# Substitutions in an antibody Fv modelled against a DUF3006 protein

The starting design is an antibody Fv that finds no well-defined position on its target, a DUF3006 domain-containing protein from Halalkalibacter oceani. Every structure and outcome here is computed, and nothing is measured.

Target sequence: MKAVIDRIVDQAFVVLLVGTEEKEMIFPKEAFSFPVKEGLQLDIELAGDQLLRAKKADTPNKADPLERLRKRQHSRYKRKER

Starting design: VH: EVQLQQSGAELVRPGASVKLSCKASGYTFTERPLHWVKQTPVHGLEWIGAILPSEEVVVYNQKFKGKATLTADISSTTAYMELRSLTSEDSAVYFCISGDGDRGIGYWGQGTTLTVSS VL: DIVMTQSPSSLAVSAGEKVTLSCKSSQSLFDIYKNINLLAWYQQKPGLSPTLLIYWASVRSSGVPDRFTGSGSGTDFTLTITSVQAEDLAVYYCKQLLDLRTFGGGTKLEIK

This is the structural model for those sequences.
Amino acid sequence: MKAVIDRIVDQAFVVLLVGTEEKEMIFPKEAFSFPVKEGLQLDIELAGDQLLRAKKADTPNKADPLERLRKRQHSRYKRKER
Amino acid sequence: EVQLQQSGAELVRPGASVKLSCKASGYTFTERPLHWVKQTPVHGLEWIGAILPSEEVVVYNQKFKGKATLTADISSTTAYMELRSLTSEDSAVYFCISGDGDRGIGYWGQGTTLTVSS
Amino acid sequence: DIVMTQSPSSLAVSAGEKVTLSCKSSQSLFDIYKNINLLAWYQQKPGLSPTLLIYWASVRSSGVPDRFTGSGSGTDFTLTITSVQAEDLAVYYCKQLLDLRTFGGGTKLEIK
Repeated sequence: MKAVIDRIVDQAFVVLLVGTEEKEMIFPKEAFSFPVKEGLQLDIELAGDQLLRAKKADTPNKADPLERLRKRQHSRYKRKER
Repeated sequence: EVQLQQSGAELVRPGASVKLSCKASGYTFTERPLHWVKQTPVHGLEWIGAILPSEEVVVYNQKFKGKATLTADISSTTAYMELRSLTSEDSAVYFCISGDGDRGIGYWGQGTTLTVSS
Repeated sequence: DIVMTQSPSSLAVSAGEKVTLSCKSSQSLFDIYKNINLLAWYQQKPGLSPTLLIYWASVRSSGVPDRFTGSGSGTDFTLTITSVQAEDLAVYYCKQLLDLRTFGGGTKLEIK
């Protein structure tokens, strides 16, 4: 399934937006065997809330990747300070 | 005020385990990662790992995998670190720290002294 | 691993003097996407926990006096204290923020 890296928190936690619903899921940076950065497109495999596999997504056409990222939003870590 | 109140000093035998606690107040516990750091005279400050309390997602420094286990209890706003198979090398002051985004590790607890002695 | 090297390991100065502390990283700490240096400075007074002084190499944390100045970029960073005060007696640590694992060895500042 498709995901995008929305942001990296405290240089240690990777926040993904998963699927067309853009469900927020959070994994340790070490769960990725490749360098990670914000905006990176991924193909992932899940078992419930567990990340089984992740790899960089292929780009199946020459469409602008930025179009896929324009809806990236807000994280729980930008929720209001109490 | 952000406050991190750590558990008291521990004197333990080699081979045992110990569970250190860090009670947070003055901020929303689930909105920041909580980090742990070890301080010794020989090695200075060493980052152990961090936890996101709500998700219980943990990141460890490779040096401390298998030694340290991080957990959190949202209802008591308390983070825990368990250290197992203790040796004299584990004698240190241990700090918990409330994260402060990409500006660095921000608010430190007062520290817990662990002494591993036969 | 990223190696953080601080110098000098210790020094003693008179109150009112200017001091310059060095921190060097084995890798660049510059984040080109955020246009910041991922470097922080901490102060640890005797018997107390470390406190954050400077983040992003040059930005003072809230409540930090303006005599503390962070500078540098890439691999070479400096903490300058203009007109040192008696209360500045501490160990000063730098820390890279690229992967959270390493601190510098610290610089002990004493006031004569």

Binder residues carry HC (heavy chain) or LC (light chain) and are numbered sequentially along each chain. Each trial alters the parent, the best design so far, and its substitutions carry forward only if the variant outperforms it.

## Trial 1: HC H35->Y + HC L52->N + LC L97->V

These substitutions fall in CDR-H1, CDR-H2 and CDR-L3, where no contacts can yet be assigned. The variant underperforms the parent in silico. Its placement is also uncertain, so contacts offer no explanation.

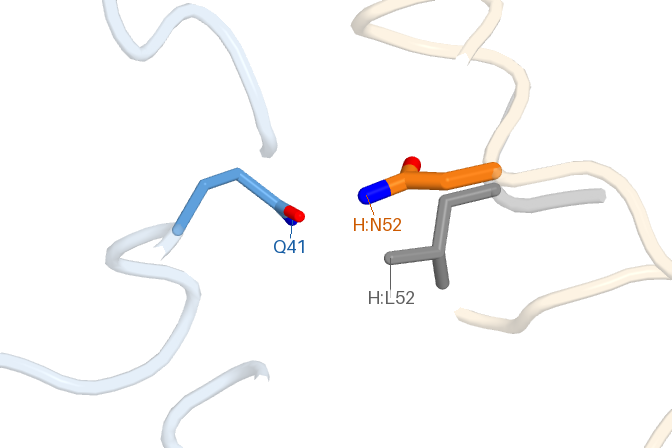
HC L52->N near target Q41, with the old binder overlaid on the new pose, the old side chain gray, the new orange and target residues blue. Only one of the repeated predictions is pictured each time, with dashes for its possible hydrogen bonds; the text goes by what most predictions agree on, which may be fewer bonds.

## Trial 2: HC V59->P

Proline replaces a CDR-H2 valine with no established partner. This design outperforms the parent in silico and takes its place. The Fv now has a defined pose, with HC P59 against target A12, F13 and P28. Proline probably stiffens the backbone while offering a compact ring to this nonpolar patch.

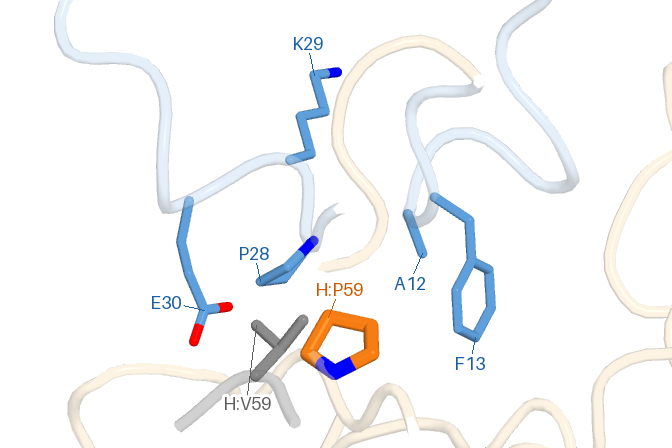
HC V59->P with target A12, F13 and P28.

## Trial 3: HC E31->P + HC I51->F

HC E31 in CDR-H1 grazes target Y77, and HC I51 in CDR-H2 grazes target F13. In silico, the pair underperforms by a wide margin. The defined pose disappears, perhaps because the proline or the larger aromatic ring distorts a loop.

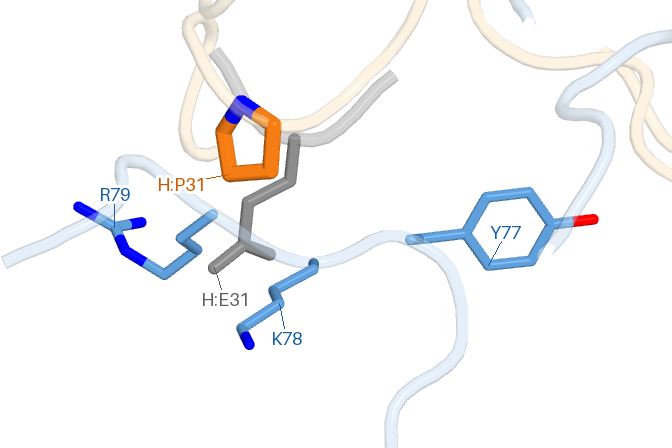
HC E31->P, overlaid on the parent's pose, with target Y77, K78 and R79.

## Trial 4: HC G101->T + HC D102->N + LC K34->R

In CDR-H3, HC G101 makes a backbone hydrogen bond to target D10, while HC D102 has no lasting contact. LC K34 in CDR-L1 forms a salt bridge with target E38. The combination greatly underperforms in silico. It has no reliable placement, and no single substitution can be blamed.

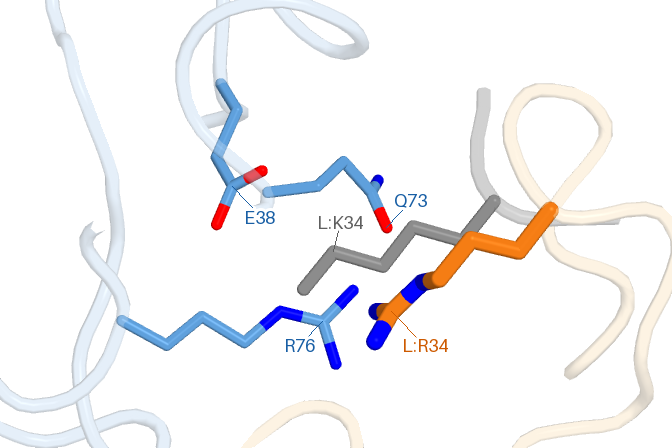
LC K34->R, overlaid on the parent's pose, with target E38, Q73 and R76.

## Trial 5: HC P33->L + HC V58->K + LC L98->K

HC P33 (CDR-H1) rests on target V9, D10 and F13, HC V58 (CDR-H2) brushes target E30, and LC L98 (CDR-L3) makes a backbone hydrogen bond to target K29. The variant underperforms heavily in silico, and its pose becomes uncertain. Leucine may crowd the proline's site, or target K29 may repel the lysines.

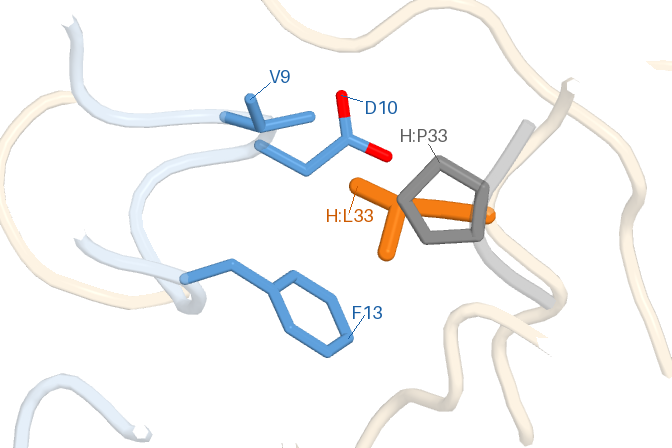
HC P33->L, overlaid on the parent's pose, with target V9, D10 and F13.

## Trial 6: HC G101->Q

Glutamine replaces the glycine that bonds to target D10. Alone, it underperforms in silico, leaving no dependable pose. In this parent, CDR-H3 may rely on glycine's flexibility.

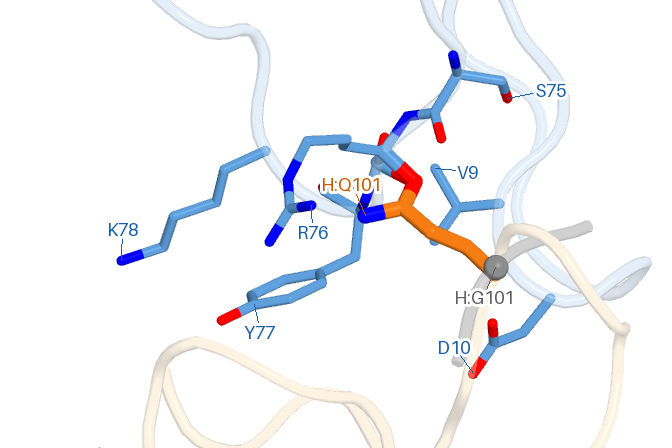
HC G101->Q with target V9, D10 and Y77.

## Trial 7: HC G101->L

The same glycine beside target D10 becomes leucine. The result underperforms sharply in silico, again without a settled position. A purely nonpolar side chain plausibly suits the nearby carboxylate even less than glutamine does.

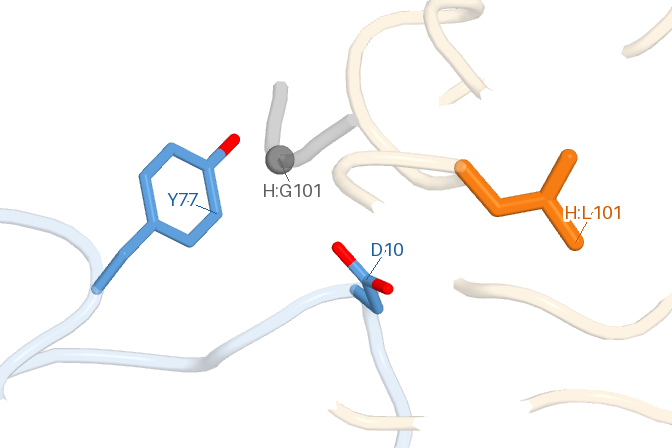
HC G101->L, overlaid on the parent's pose, with target D10 and Y77.

## Trial 8: HC V58->T + HC G101->Q + LC K34->R

The old residues respectively brush target E30, bond to target D10 and pair with target E38. Together, the substitutions outperform the parent in silico, and all three carry forward.

HC T58 still brushes target E30, and HC Q101 keeps the backbone bond. LC R34 has no steady partner, however, and LC L100 loses its packing on target A12. These contacts do not explain the gain. Since glutamine alone underperforms, its effect apparently depends on one or both companions.

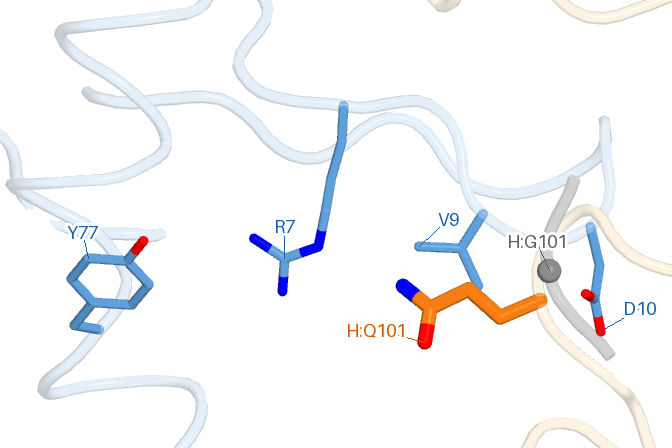
HC G101->Q with target R7, V9, D10 and Y77.

## Trial 9: LC I32->D + LC Y33->D

In CDR-L1, LC I32 has no persistent contact, and LC Y33 skims target K37, P65 and L69. The double substitution strongly outperforms in silico and gives the new parent.

LC D33 forms a salt bridge with R70 on a target helix, while LC D32 stays unengaged. Elsewhere, HC E55 gains packing and a hydrogen bond with target Y77. Trading a loosely placed ring for a charge pair is a likely benefit, although neither aspartate is tested alone.

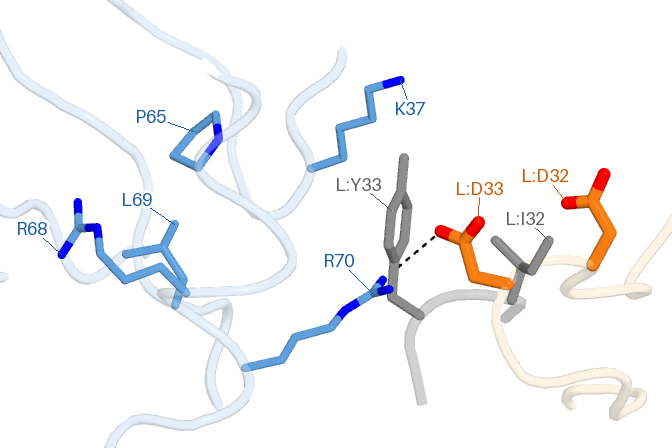
LC I32->D + LC Y33->D with target K37, P65, L69 and R70.

## Trial 10: HC D102->N

HC D102, now lightly touching target Q11, becomes its neutral amide counterpart. This small change greatly underperforms in silico. Asparagine holds no steady contact. So faint a loss explains little, but the negative charge may support the loop or attract basic target residues from a distance.

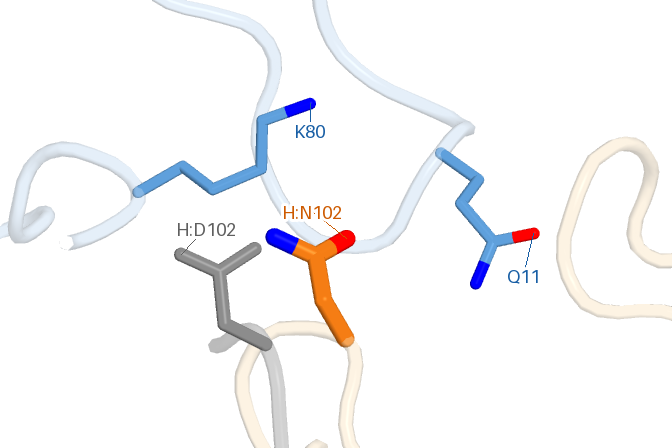
HC D102->N with target Q11 and K80.

## Trial 11: HC D102->N + LC L98->N

Asparagines replace the aspartate near target Q11 and the leucine with a backbone bond to target K29. In silico, the variant underperforms severely. HC N102 grazes target Q11 and K80, while LC N98 grazes target Q11 and K29 without the bond. The HC substitution could account for the decline by itself.

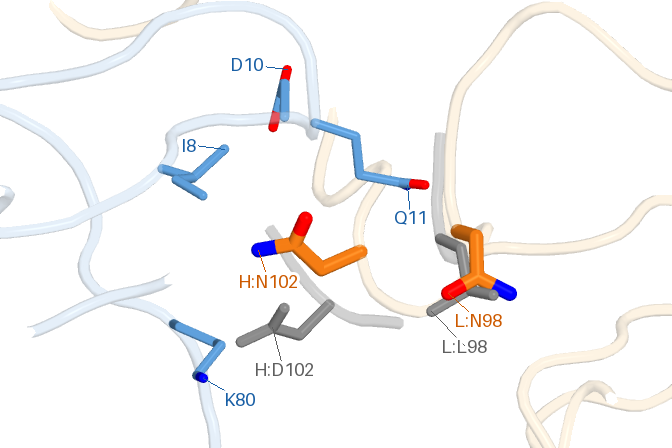
HC D102->N + LC L98->N with target D10, Q11 and K80.

## Trial 12: HC T28->I

This CDR-H1 threonine has no regular target contact. With isoleucine, the design roughly matches the parent in silico and is not retained. The new side chain is equally unengaged, which probably explains the tolerance.

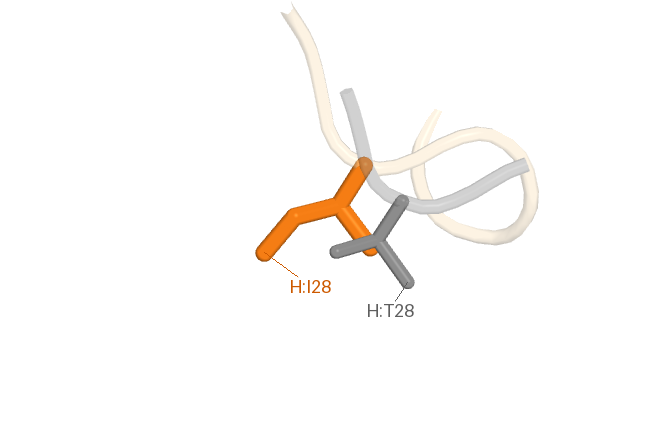
HC T28->I, with no target residue close enough to draw.

## Trial 13: HC D102->N + HC G106->D

Within CDR-H3, HC D102 brushes target Q11 and HC G106 has no stable partner. The pair underperforms by a large margin in silico. HC N102 skims target K80 and E81, HC D106 finds no partner, and HC Q101 loses its backbone bond to target D10. Moving the charge to this position apparently cannot replace the original aspartate.

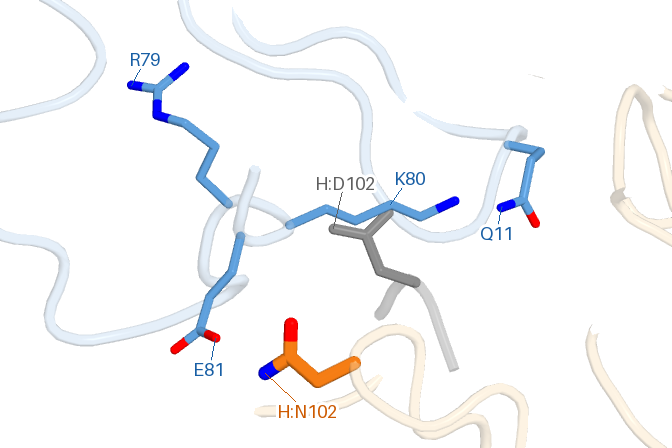
HC D102->N with target Q11, K80 and E81.

## Trial 14: LC L100->F

This CDR-L3 leucine lies against target Q11. Phenylalanine underperforms it in silico. The ring only grazes target D10, although HC Q101 gains packing on that residue. It may be too bulky to sit where leucine does.

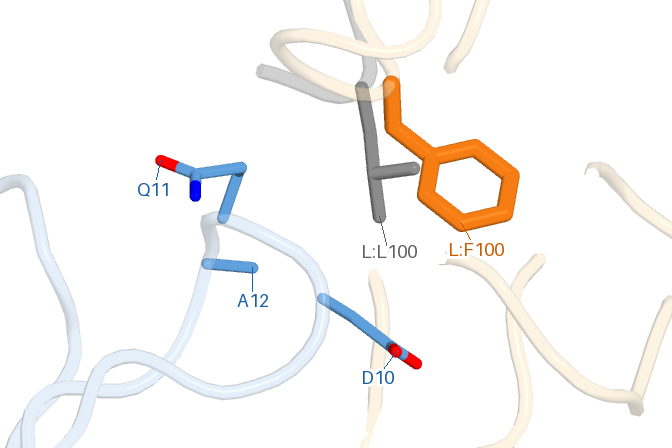
LC L100->F with target D10, Q11 and A12.

## Trial 15: HC G99->A + HC D102->N + LC D31->N

In CDR-H3, HC G99 and HC D102 lightly touch target D10 and Q11, respectively, while LC D31 in CDR-L1 has no lasting contact. The variant underperforms steeply in silico. None of the new residues holds a contact, and losing HC D102 may again be sufficient cause.

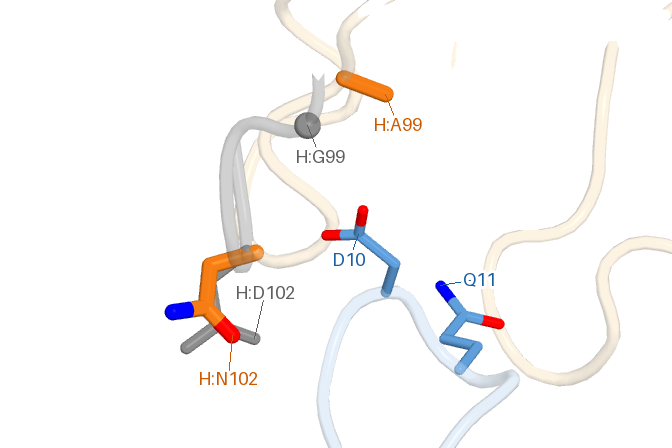
HC G99->A + HC D102->N with target D10 and Q11.

## Trial 16: HC E31->R + HC V57->M + LC L100->P

HC E31 grazes target Y77, HC V57 in CDR-H2 nestles among target F13, I26, F27 and P28, and LC L100 meets target Q11. In silico, this set greatly underperforms.

Methionine and proline keep the same partners, and HC R31 hydrogen-bonds to the backbone of target R76, but HC Y60 loses its backbone bond to target E30. The longer methionine might displace neighboring backbone, though its effect is not isolated.

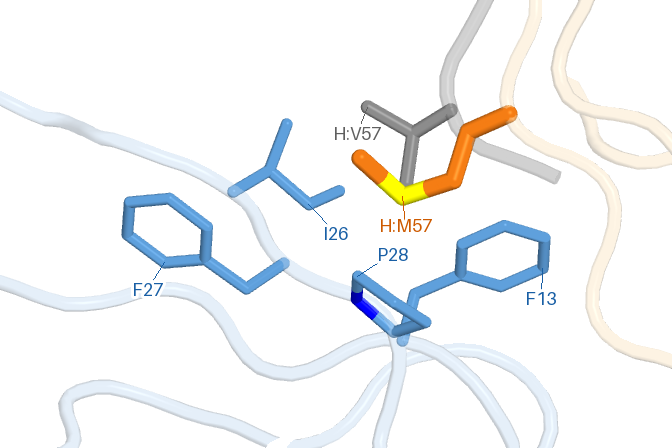
HC V57->M with target F13, I26, F27 and P28.

## Trial 17: HC T30->W + HC S54->D + HC G99->R

HC T30 (CDR-H1) and HC S54 (CDR-H2) skim target Y77, and HC G99 skims target D10. The design underperforms heavily in silico.

HC R99 forms a salt bridge with target D10, while the other new residues lack steady contacts. The pose shifts: LC D99 packs against target Q11 and LC R101 bonds to its backbone, but HC P33 leaves target D10 and HC E55 releases target Y77. The rearrangement seems to cost more than the new contacts repay.

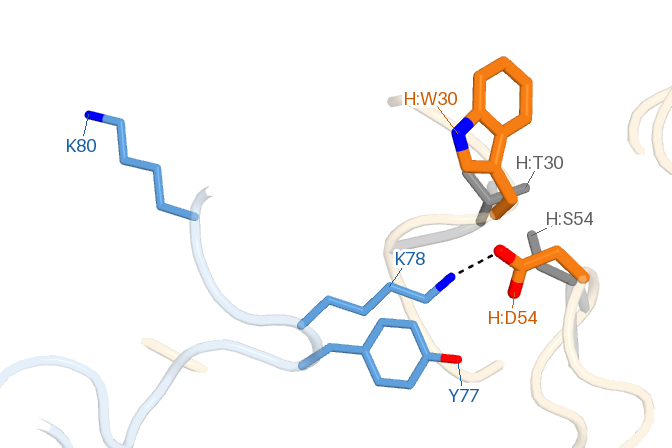
HC T30->W + HC S54->D with target Y77, K78 and K80.

## Trial 18: HC E55->P + LC L98->G + LC L100->A

HC E55 in CDR-H2 lies against target I26 and Y77, hydrogen-bonding to the latter. LC L98 bonds to target K29, and LC L100 meets target Q11. The variant performs about level with the parent in silico and is not kept.

HC P55 retains only target I26, LC G98 brushes target Q11, and LC A100 disengages. Compensation may come from a new salt bridge between LC D99 and target K29, and from HC Q101 packing against target D10.

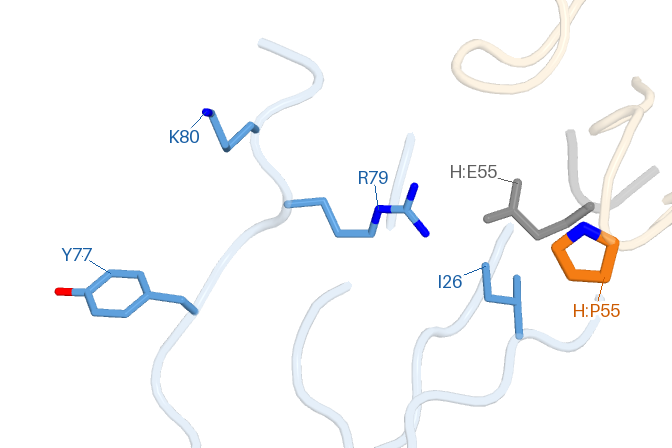
HC E55->P with target I26 and Y77.

## The resulting design

The best design comes from trial 9 and far outperforms the start in silico, with a confidently predicted interface. It carries HC V58->T + HC V59->P + HC G101->Q + LC I32->D + LC Y33->D + LC K34->R.

Final design: VH: EVQLQQSGAELVRPGASVKLSCKASGYTFTERPLHWVKQTPVHGLEWIGAILPSEEVTPYNQKFKGKATLTADISSTTAYMELRSLTSEDSAVYFCISGDQDRGIGYWGQGTTLTVSS VL: DIVMTQSPSSLAVSAGEKVTLSCKSSQSLFDDDRNINLLAWYQQKPGLSPTLLIYWASVRSSGVPDRFTGSGSGTDFTLTITSVQAEDLAVYYCKQLLDLRTFGGGTKLEIK

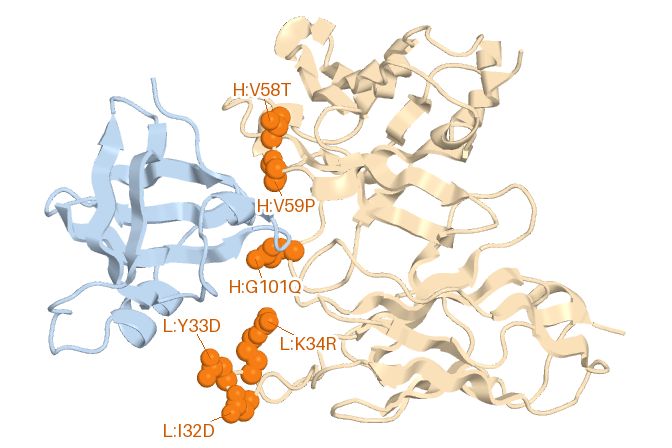
The final complex, with the target pale blue, the binder pale orange and side chains that differ from the start as orange spheres.

## What the target wants from a binder

The predictions favor compact nonpolar side chains against the target's strands. HC P33, HC A50, HC L52, HC V57 and HC P59 surround target F13 and together reach target V9, A12, I26, F27 and P28. Framework HC W47 also covers target A12.

Around this core, they favor polar contacts. HC H35 and HC Q101 hydrogen-bond to target D10, and the acidic LC D33 pairs with target R70. Backbone bonds join HC Y60, LC L97 and LC L98 to target E30, Q11 and K29, respectively. The bond from HC E55 to target Y77 appears replaceable.

The predictions also favor keeping aspartate at HC 102, despite its faint contact. They disfavor asparagine there, leucine at HC 101, phenylalanine at LC 100, and the tested combinations that enlarge HC P33, HC V57 or HC G99.